# Designing a minibinder against an archaeal NYN domain

Our target was a NYN domain-containing protein from Archaea, and the sequence used may represent just one domain of it.

Target sequence: MERVIIFIDNSNIFKGFRKYDIKADYEKLKNVICRDRELNNIFLYEGVVYPISQEKKKWYNGLSKRSGYVIKASFDKIVSSGAIEKKVDIKIAIDMISLAYENSYDTAILVSGDGDFIPVVKKIKELGKKVEVWAFRYSLANKLKEELSVEYVNYIDDILSEIAM

Starting minibinder, 81 residues: MSKKKKEDLSEIRAELIEALMKDGDLESLVDIIARMENNGYKAEQIDKLFEDIVEFLLELNGFDEFDEEFDDDFDDDDDDN

Backbone model:
Amino acid sequence: MERVIIFIDNSNIFKGFRKYDIKADYEKLKNVICRDRELNNIFLYEGVVYPISQEKKKWYNGLSKRSGYVIKASFDKIVSSGAIEKKVDIKIAIDMISLAYENSYDTAILVSGDGDFIPVVKKIKELGKKVEVWAFRYSLANKLKEELSVEYVNYIDDILSEIAM
Amino acid sequence: MSKKKKEDLSEIRAELIEALMKDGDLESLVDIIARMENNGYKAEQIDKLFEDIVEFLLELNGFDEFDEEFDDDFDDDDDDN
Repeated sequence: MERVIIFIDNSNIFKGFRKYDIKADYEKLKNVICRDRELNNIFLYEGVVYPISQEKKKWYNGLSKRSGYVIKASFDKIVSSGAIEKKVDIKIAIDMISLAYENSYDTAILVSGDGDFIPVVKKIKELGKKVEVWAFRYSLANKLKEELSVEYVNYIDDILSEIAM
Repeated sequence: MSKKKKEDLSEIRAELIEALMKDGDLESLVDIIARMENNGYKAEQIDKLFEDIVEFLLELNGFDEFDEEFDDDFDDDDDDN
């Protein structure tokens, strides 16, 4: 059975959910993305400004306990949104590449349209692993799309009715 | 895990700092991660090194960008005059 790990750049897709006024059910999102494959882990990456609200803590706790998400939140005083996003992007890159070297998956599922991940995608393919991308159409970098066969590019736009709360 | 041929972490750290200071280019970062894995360092060790460096660089950039806002940390009862 194909082993997958899902890496969610949450700030990237949260912007899309807000743009389309959708409140996404992250359990349904997980199930639609994973399909019939073996999910080894699902990581949620997010930069969060202190102090974190009780609502956010409960949301993270629910994702972890009920849906199996591993929360990779960075809790920093915001210096600028770009600095926080770069820190998050680097954490994603470390995990995707390191876990490929450690043979923790057959396919990395990147939930982000950010073209900054192109070097990461190239390296993972060089290591003999597959990369699948899920992103909103407006955010998917053309050059990232070009790194993948069409069957490995998926649009969150097309599943909004399936994952809405 | 013991690899007798581990590359000197101080050199890897210097390269990582230089790469992050120049733009945080993920392409350069990918090469550094690959070298660390090939030298026997695991994801947790790589993440820790990265967190230490990012914290250092954010303090430098934060002081330049938010000097007036972050000076309150130095006024935390340490400055009597």

The site centered on the target helix bearing Ile90, Ile94 and Ile97, with Pro119 and Val120 nearby and charged residues such as Lys87, Lys91 and Asp95 around them. The binder faced it with its second and third helices, which were followed by an acidic tail.

Nothing here was measured: the structures and the effects on binding were all computed. Each variant was built on, and compared with, the best design so far, which we will call the incumbent.

## V30D

We begin on the binder's second helix, where Val30 lay against the target's Ile97, Pro119, Val120 and Lys123. With aspartate there, predicted binding was far weaker. The calculation could no longer place the binder reliably, probably because a charge is costly to bury in so nonpolar a patch.

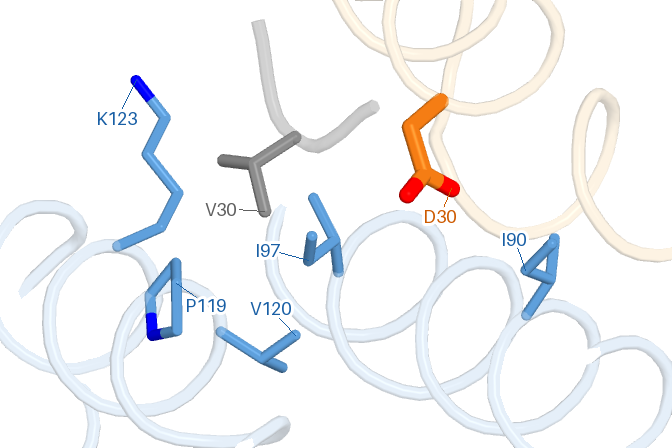
V30D on the earlier pose near target Ile97, Pro119, Val120 and Lys123, with the old side chain gray, the new one orange and target residues blue. In every panel, a dashed line is a polar contact in that particular model; the text counts only contacts that most of the models share.

## V30A and E51Q

This variant shortened the same valine and neutralized binder Glu51, which formed salt bridges to target Lys87 and Lys91. It scored far below the incumbent, with no dependable binding arrangement. Lost nonpolar bulk, lost charge pairing or both could have been responsible.

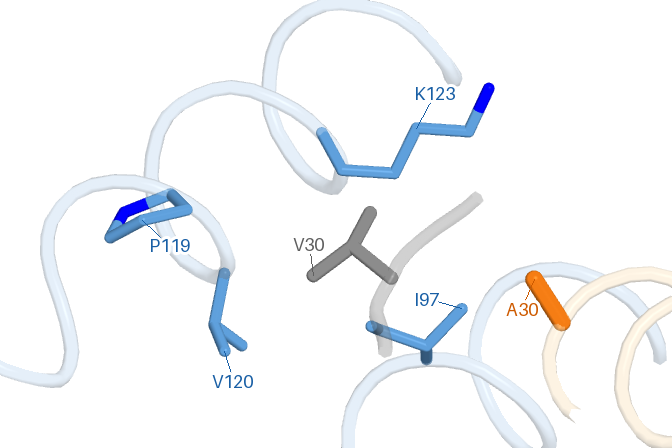
V30A on the earlier pose, with target Ile97, Pro119, Val120 and Lys123.

## F66G

Phe66, in the binder's tail, had no lasting contact with the target. Removing its side chain left predicted affinity about the same, and the starting design stayed. The binder moved somewhat and the glycine grazed target Tyr50. Apparently the ring had contributed little.

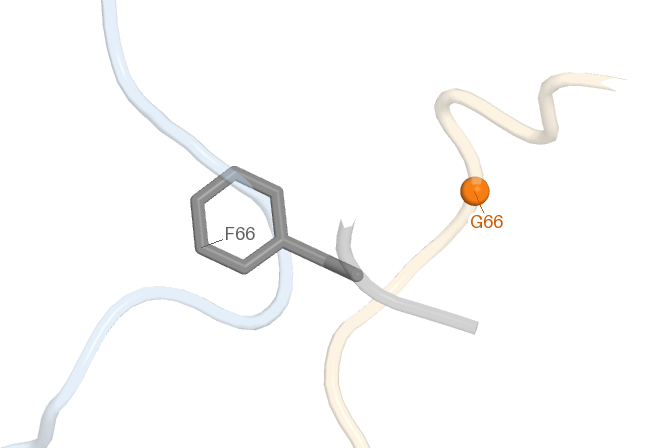
F66G, with the old binder laid onto the new pose and no target residue close enough to draw.

## V30W

Back at binder Val30, tryptophan was offered to the patch around target Ile97 and Val120. The calculation disfavored it. The binder docked differently, leaving the tryptophan without a consistent partner. Together with the earlier variants, this suggested a space suited to a compact nonpolar side chain.

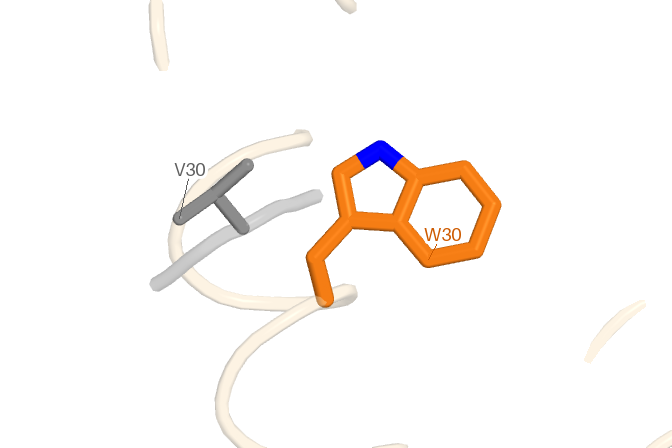
V30W, with the old binder laid onto the new pose and no target residue within drawing range.

## D47H

On the binder's third helix, Asp47 only brushed target Lys91 and Ile94. Histidine was predicted to stabilize the complex, and this variant became the incumbent. His47 rested against Lys91, Ile94 and Asp95 and hydrogen-bonded to Asp95, while a shift in position brought binder Ile33 onto target Ala93. The likely gain was a ring that could both cover nonpolar surface and donate a hydrogen bond, replacing a negative charge near the target's own aspartate.

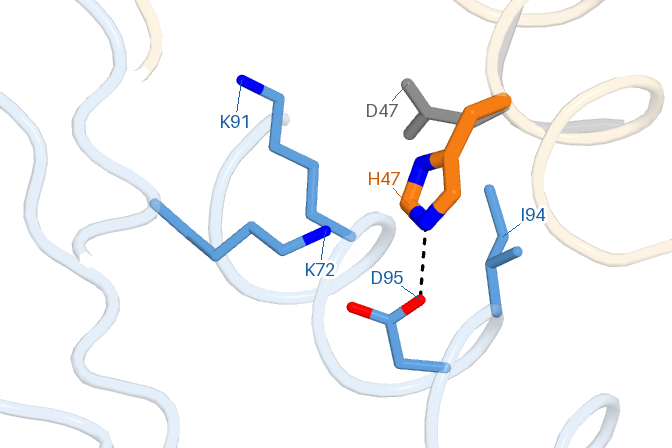
D47H beside target Lys72, Lys91, Ile94 and Asp95.

## E27D

Binder Glu27 leaned on target Pro119. Shortening it by one carbon made no real difference to predicted binding, so the glutamate remained. Aspartate still reached the proline, suggesting that this contact did not need the extra length.

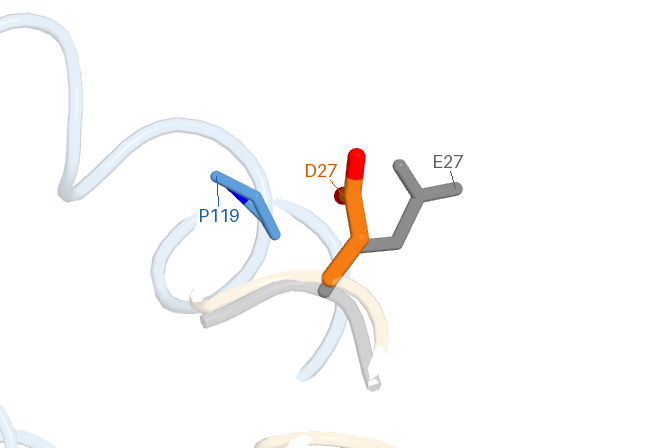
E27D next to target Pro119.

## D72V and D75N

Neither of these tail aspartates held on to the target. The double mutation scored level with the incumbent and was set aside. The replacements found no lasting partners either. As the binder shifted, its Glu37, Lys42 and Ala43 lost contact with target Glu102, apparently at little net cost.

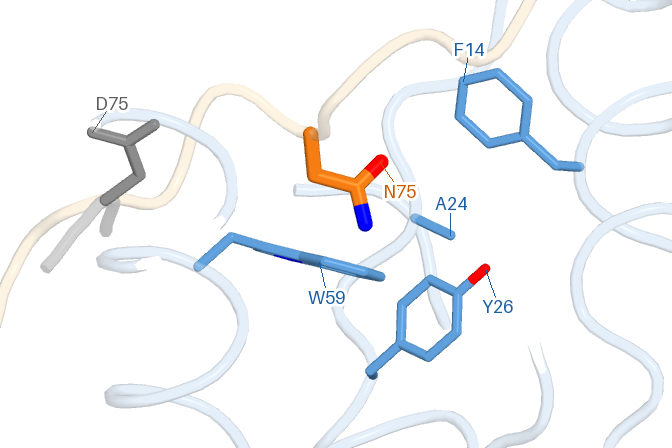
D75N, with the old binder laid onto the new pose and target Phe14, Ala24, Tyr26 and Trp59 drawn.

## E65I

Glu65 was another tail residue without a regular partner. Predicted affinity was essentially unchanged with isoleucine, and the incumbent stood. Yet Ile65 nestled against target Asp76, Ala83, Ile84 and Lys87, and binder Glu55 gained a salt bridge to Lys87. Binder Glu37 meanwhile lost its hydrogen bond to target Ser98, so gains and losses may have canceled.

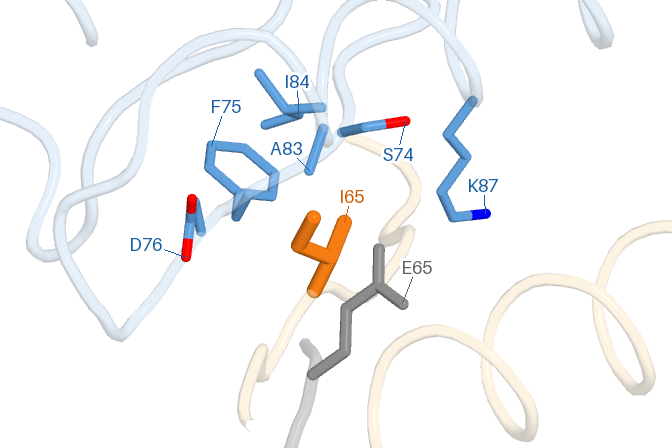
E65I among target Ser74, Phe75, Asp76, Ala83, Ile84 and Lys87.

## L26M

Early in the binder's second helix, Leu26 touched target Asp89, Ile90, Asp116 and Phe117. Methionine scored above the incumbent and took its place, with His47 retained.

Met26 kept Asp89 and Asp116 but exchanged the other partners for Ala93, Pro119 and Val120. Its longer, unbranched side chain plausibly fitted this hollow better. The binder also resettled, gaining hydrogen bonds from its Gly24 backbone to target Lys86 and from its Asn38 to target Tyr101, so part of the benefit may have been indirect.

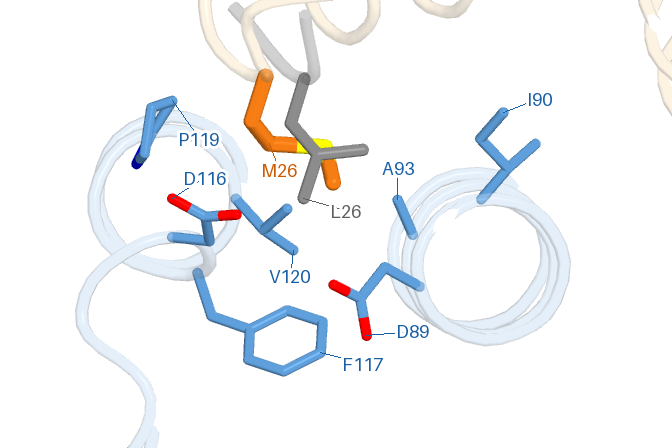
L26M with target Asp89, Ile90, Ala93, Asp116, Phe117, Pro119 and Val120.

## D71T and F74L

In the tail, Asp71 had no consistent contact, and Phe74 skimmed target Ile52, Lys57 and Phe75. The calculation was indifferent to this pair, which was not kept. With the binder repositioned, Thr71 made a backbone hydrogen bond to target Ser64, while Leu74 had no lasting partner. Perhaps such tail contacts were too fleeting to matter.

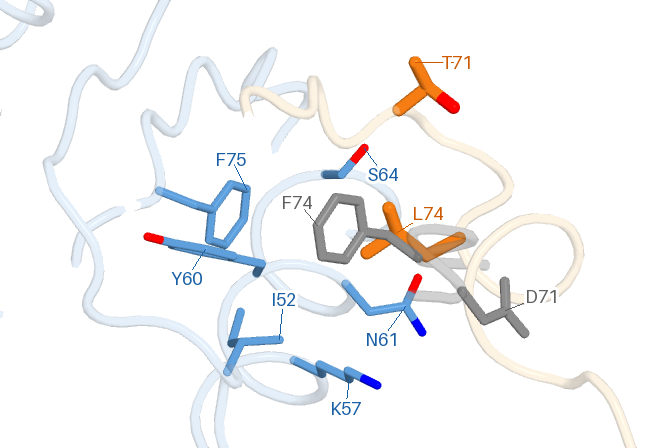
F74L and D71T, with target Ile52, Lys57, Tyr60, Asn61, Ser64 and Phe75.

## E37L and E65H

Binder Glu37 hydrogen-bonded to target Ser98 and lay against Tyr101, while Glu65 remained unengaged. Predicted binding was neither stronger nor weaker after both were replaced, and the incumbent held. Leu37 gave up the hydrogen bond but added contact with target Ile97, and His65 hydrogen-bonded to target Asp76. This may have been an even trade, though the individual effects could not be separated.

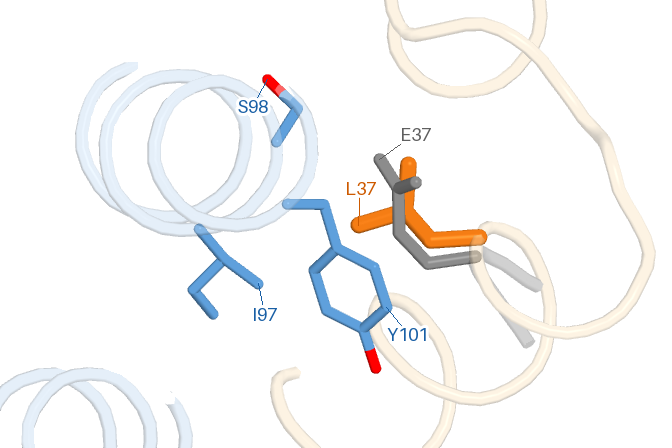
E37L against target Ile97, Ser98 and Tyr101.

## A34I and H47F

Binder Ala34 touched target Lys123, and His47 sat against Lys91 and Ile94 while hydrogen-bonding to Asp95. With both mutated, predicted affinity was much lower, and the variant was dropped. The binder adopted another orientation, in which Ile34 still met Lys123 but Phe47 lay over Ile97, Ser98 and Tyr101. Phenylalanine could not supply histidine's hydrogen bond, and isoleucine may have crowded the interface. Either could have driven the result.

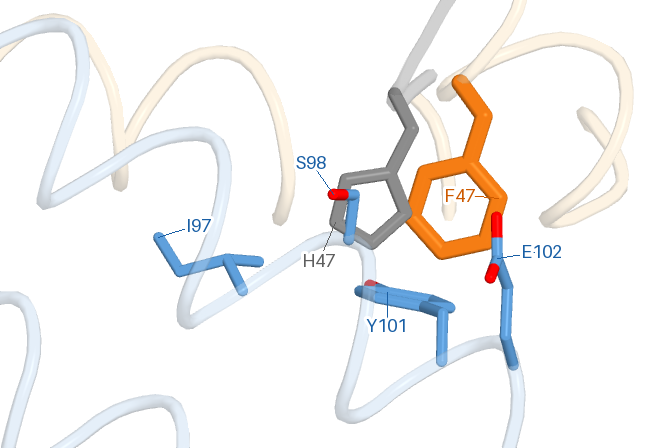
H47F, with the old binder laid onto the new pose and target Ile97, Ser98, Tyr101 and Glu102 drawn.

## V54T

Val54, on the binder's third helix, rested on target Lys87. Threonine scored about the same and was not adopted. It preserved that contact, although binder Leu58 slipped off target Ala83. A similarly shaped polar residue was probably tolerable beside a lysine at the rim.

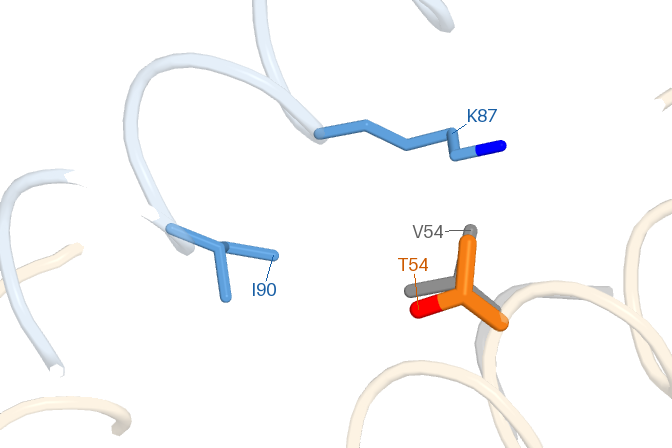
V54T near target Lys87 and Ile90.

## E65Q and F74S

Returning to the tail, we had the unpartnered Glu65 and Phe74's faint contacts with target Ile52, Lys57 and Phe75. These mutations left predicted affinity where it was, so the incumbent continued. The binder shifted, and neither new residue engaged the target consistently, in keeping with a loosely held tail.

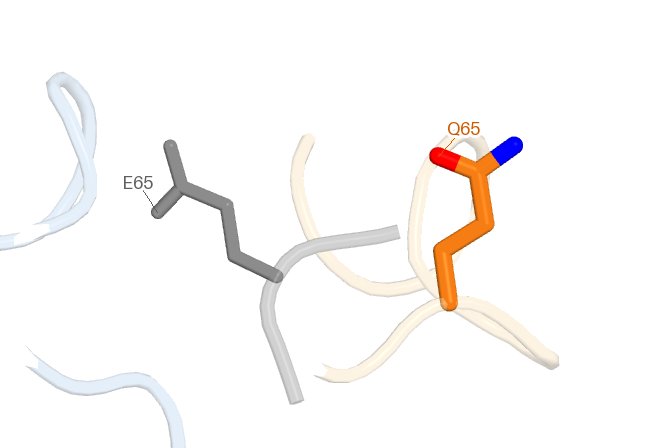
E65Q, with the old binder laid onto the new pose and no target residue near enough to show.

## D23G and A43R

Binder Asp23, in the loop before the second helix, grazed target Lys86. Ala43, on the third helix, made only glancing contact with target Ile94, Ser98 and Glu102. Predicted binding was stronger, and both mutations entered the new incumbent.

Gly23 still just brushed Lys86. Arg43 stretched along target Asp95, Ser98 and Leu99 and formed a salt bridge to Asp95, despite the like charge of Lys72 nearby. As the binder shifted, its Glu68 reached target Phe75, and its Phe70 reached Tyr60 and Ile71. The salt bridge offered a plausible explanation, but neither mutation was tried alone, and glycine may have helped by loosening the loop.

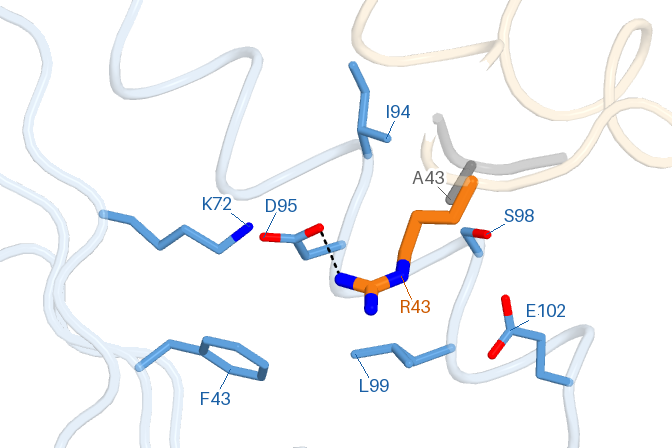
A43R among target Phe43, Lys72, Ile94, Asp95, Ser98, Leu99 and Glu102.

## The resulting design

That variant was the best overall. Carrying D23G, L26M, A43R and D47H, it scored far above the starting design, and its interface was predicted with confidence.

Final sequence: MSKKKKEDLSEIRAELIEALMKGGDMESLVDIIARMENNGYKREQIHKLFEDIVEFLLELNGFDEFDEEFDDDFDDDDDDN

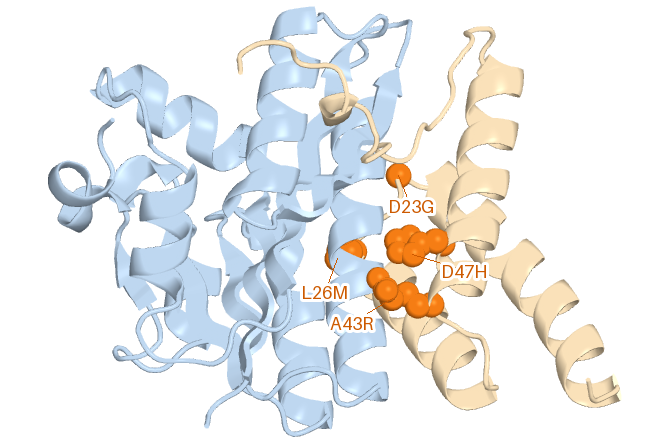
The whole final complex, with the target pale blue, the binder pale orange and side chains that differ from the start as orange spheres.

## What this target wants from a binder

The predictions favored a nonpolar core, with binder Leu29, Ile33, Ile46 and Phe50 covering the target's Ile90, Ile94 and Ile97, although those binder positions were never varied. Beside them, toward target Pro119 and Val120, the calculation preferred flexible methionine to leucine at binder position 26, and compact valine at position 30.

Around target Asp95, it favored side chains combining surface contact with polar pairing: histidine at binder position 47 and, in the company of Gly23, arginine at position 43. Binder positions 27, 37 and 54 accepted the replacements tried. The tail made contacts in the final model, but none of its mutations noticeably changed predicted affinity.

What the predictions argued against was a negative charge or a large ring at position 30, along with the pairings V30A with E51Q and A34I with H47F. They favored a snugly fitted nonpolar center, bordered by hydrogen-bond donors that reached Asp95.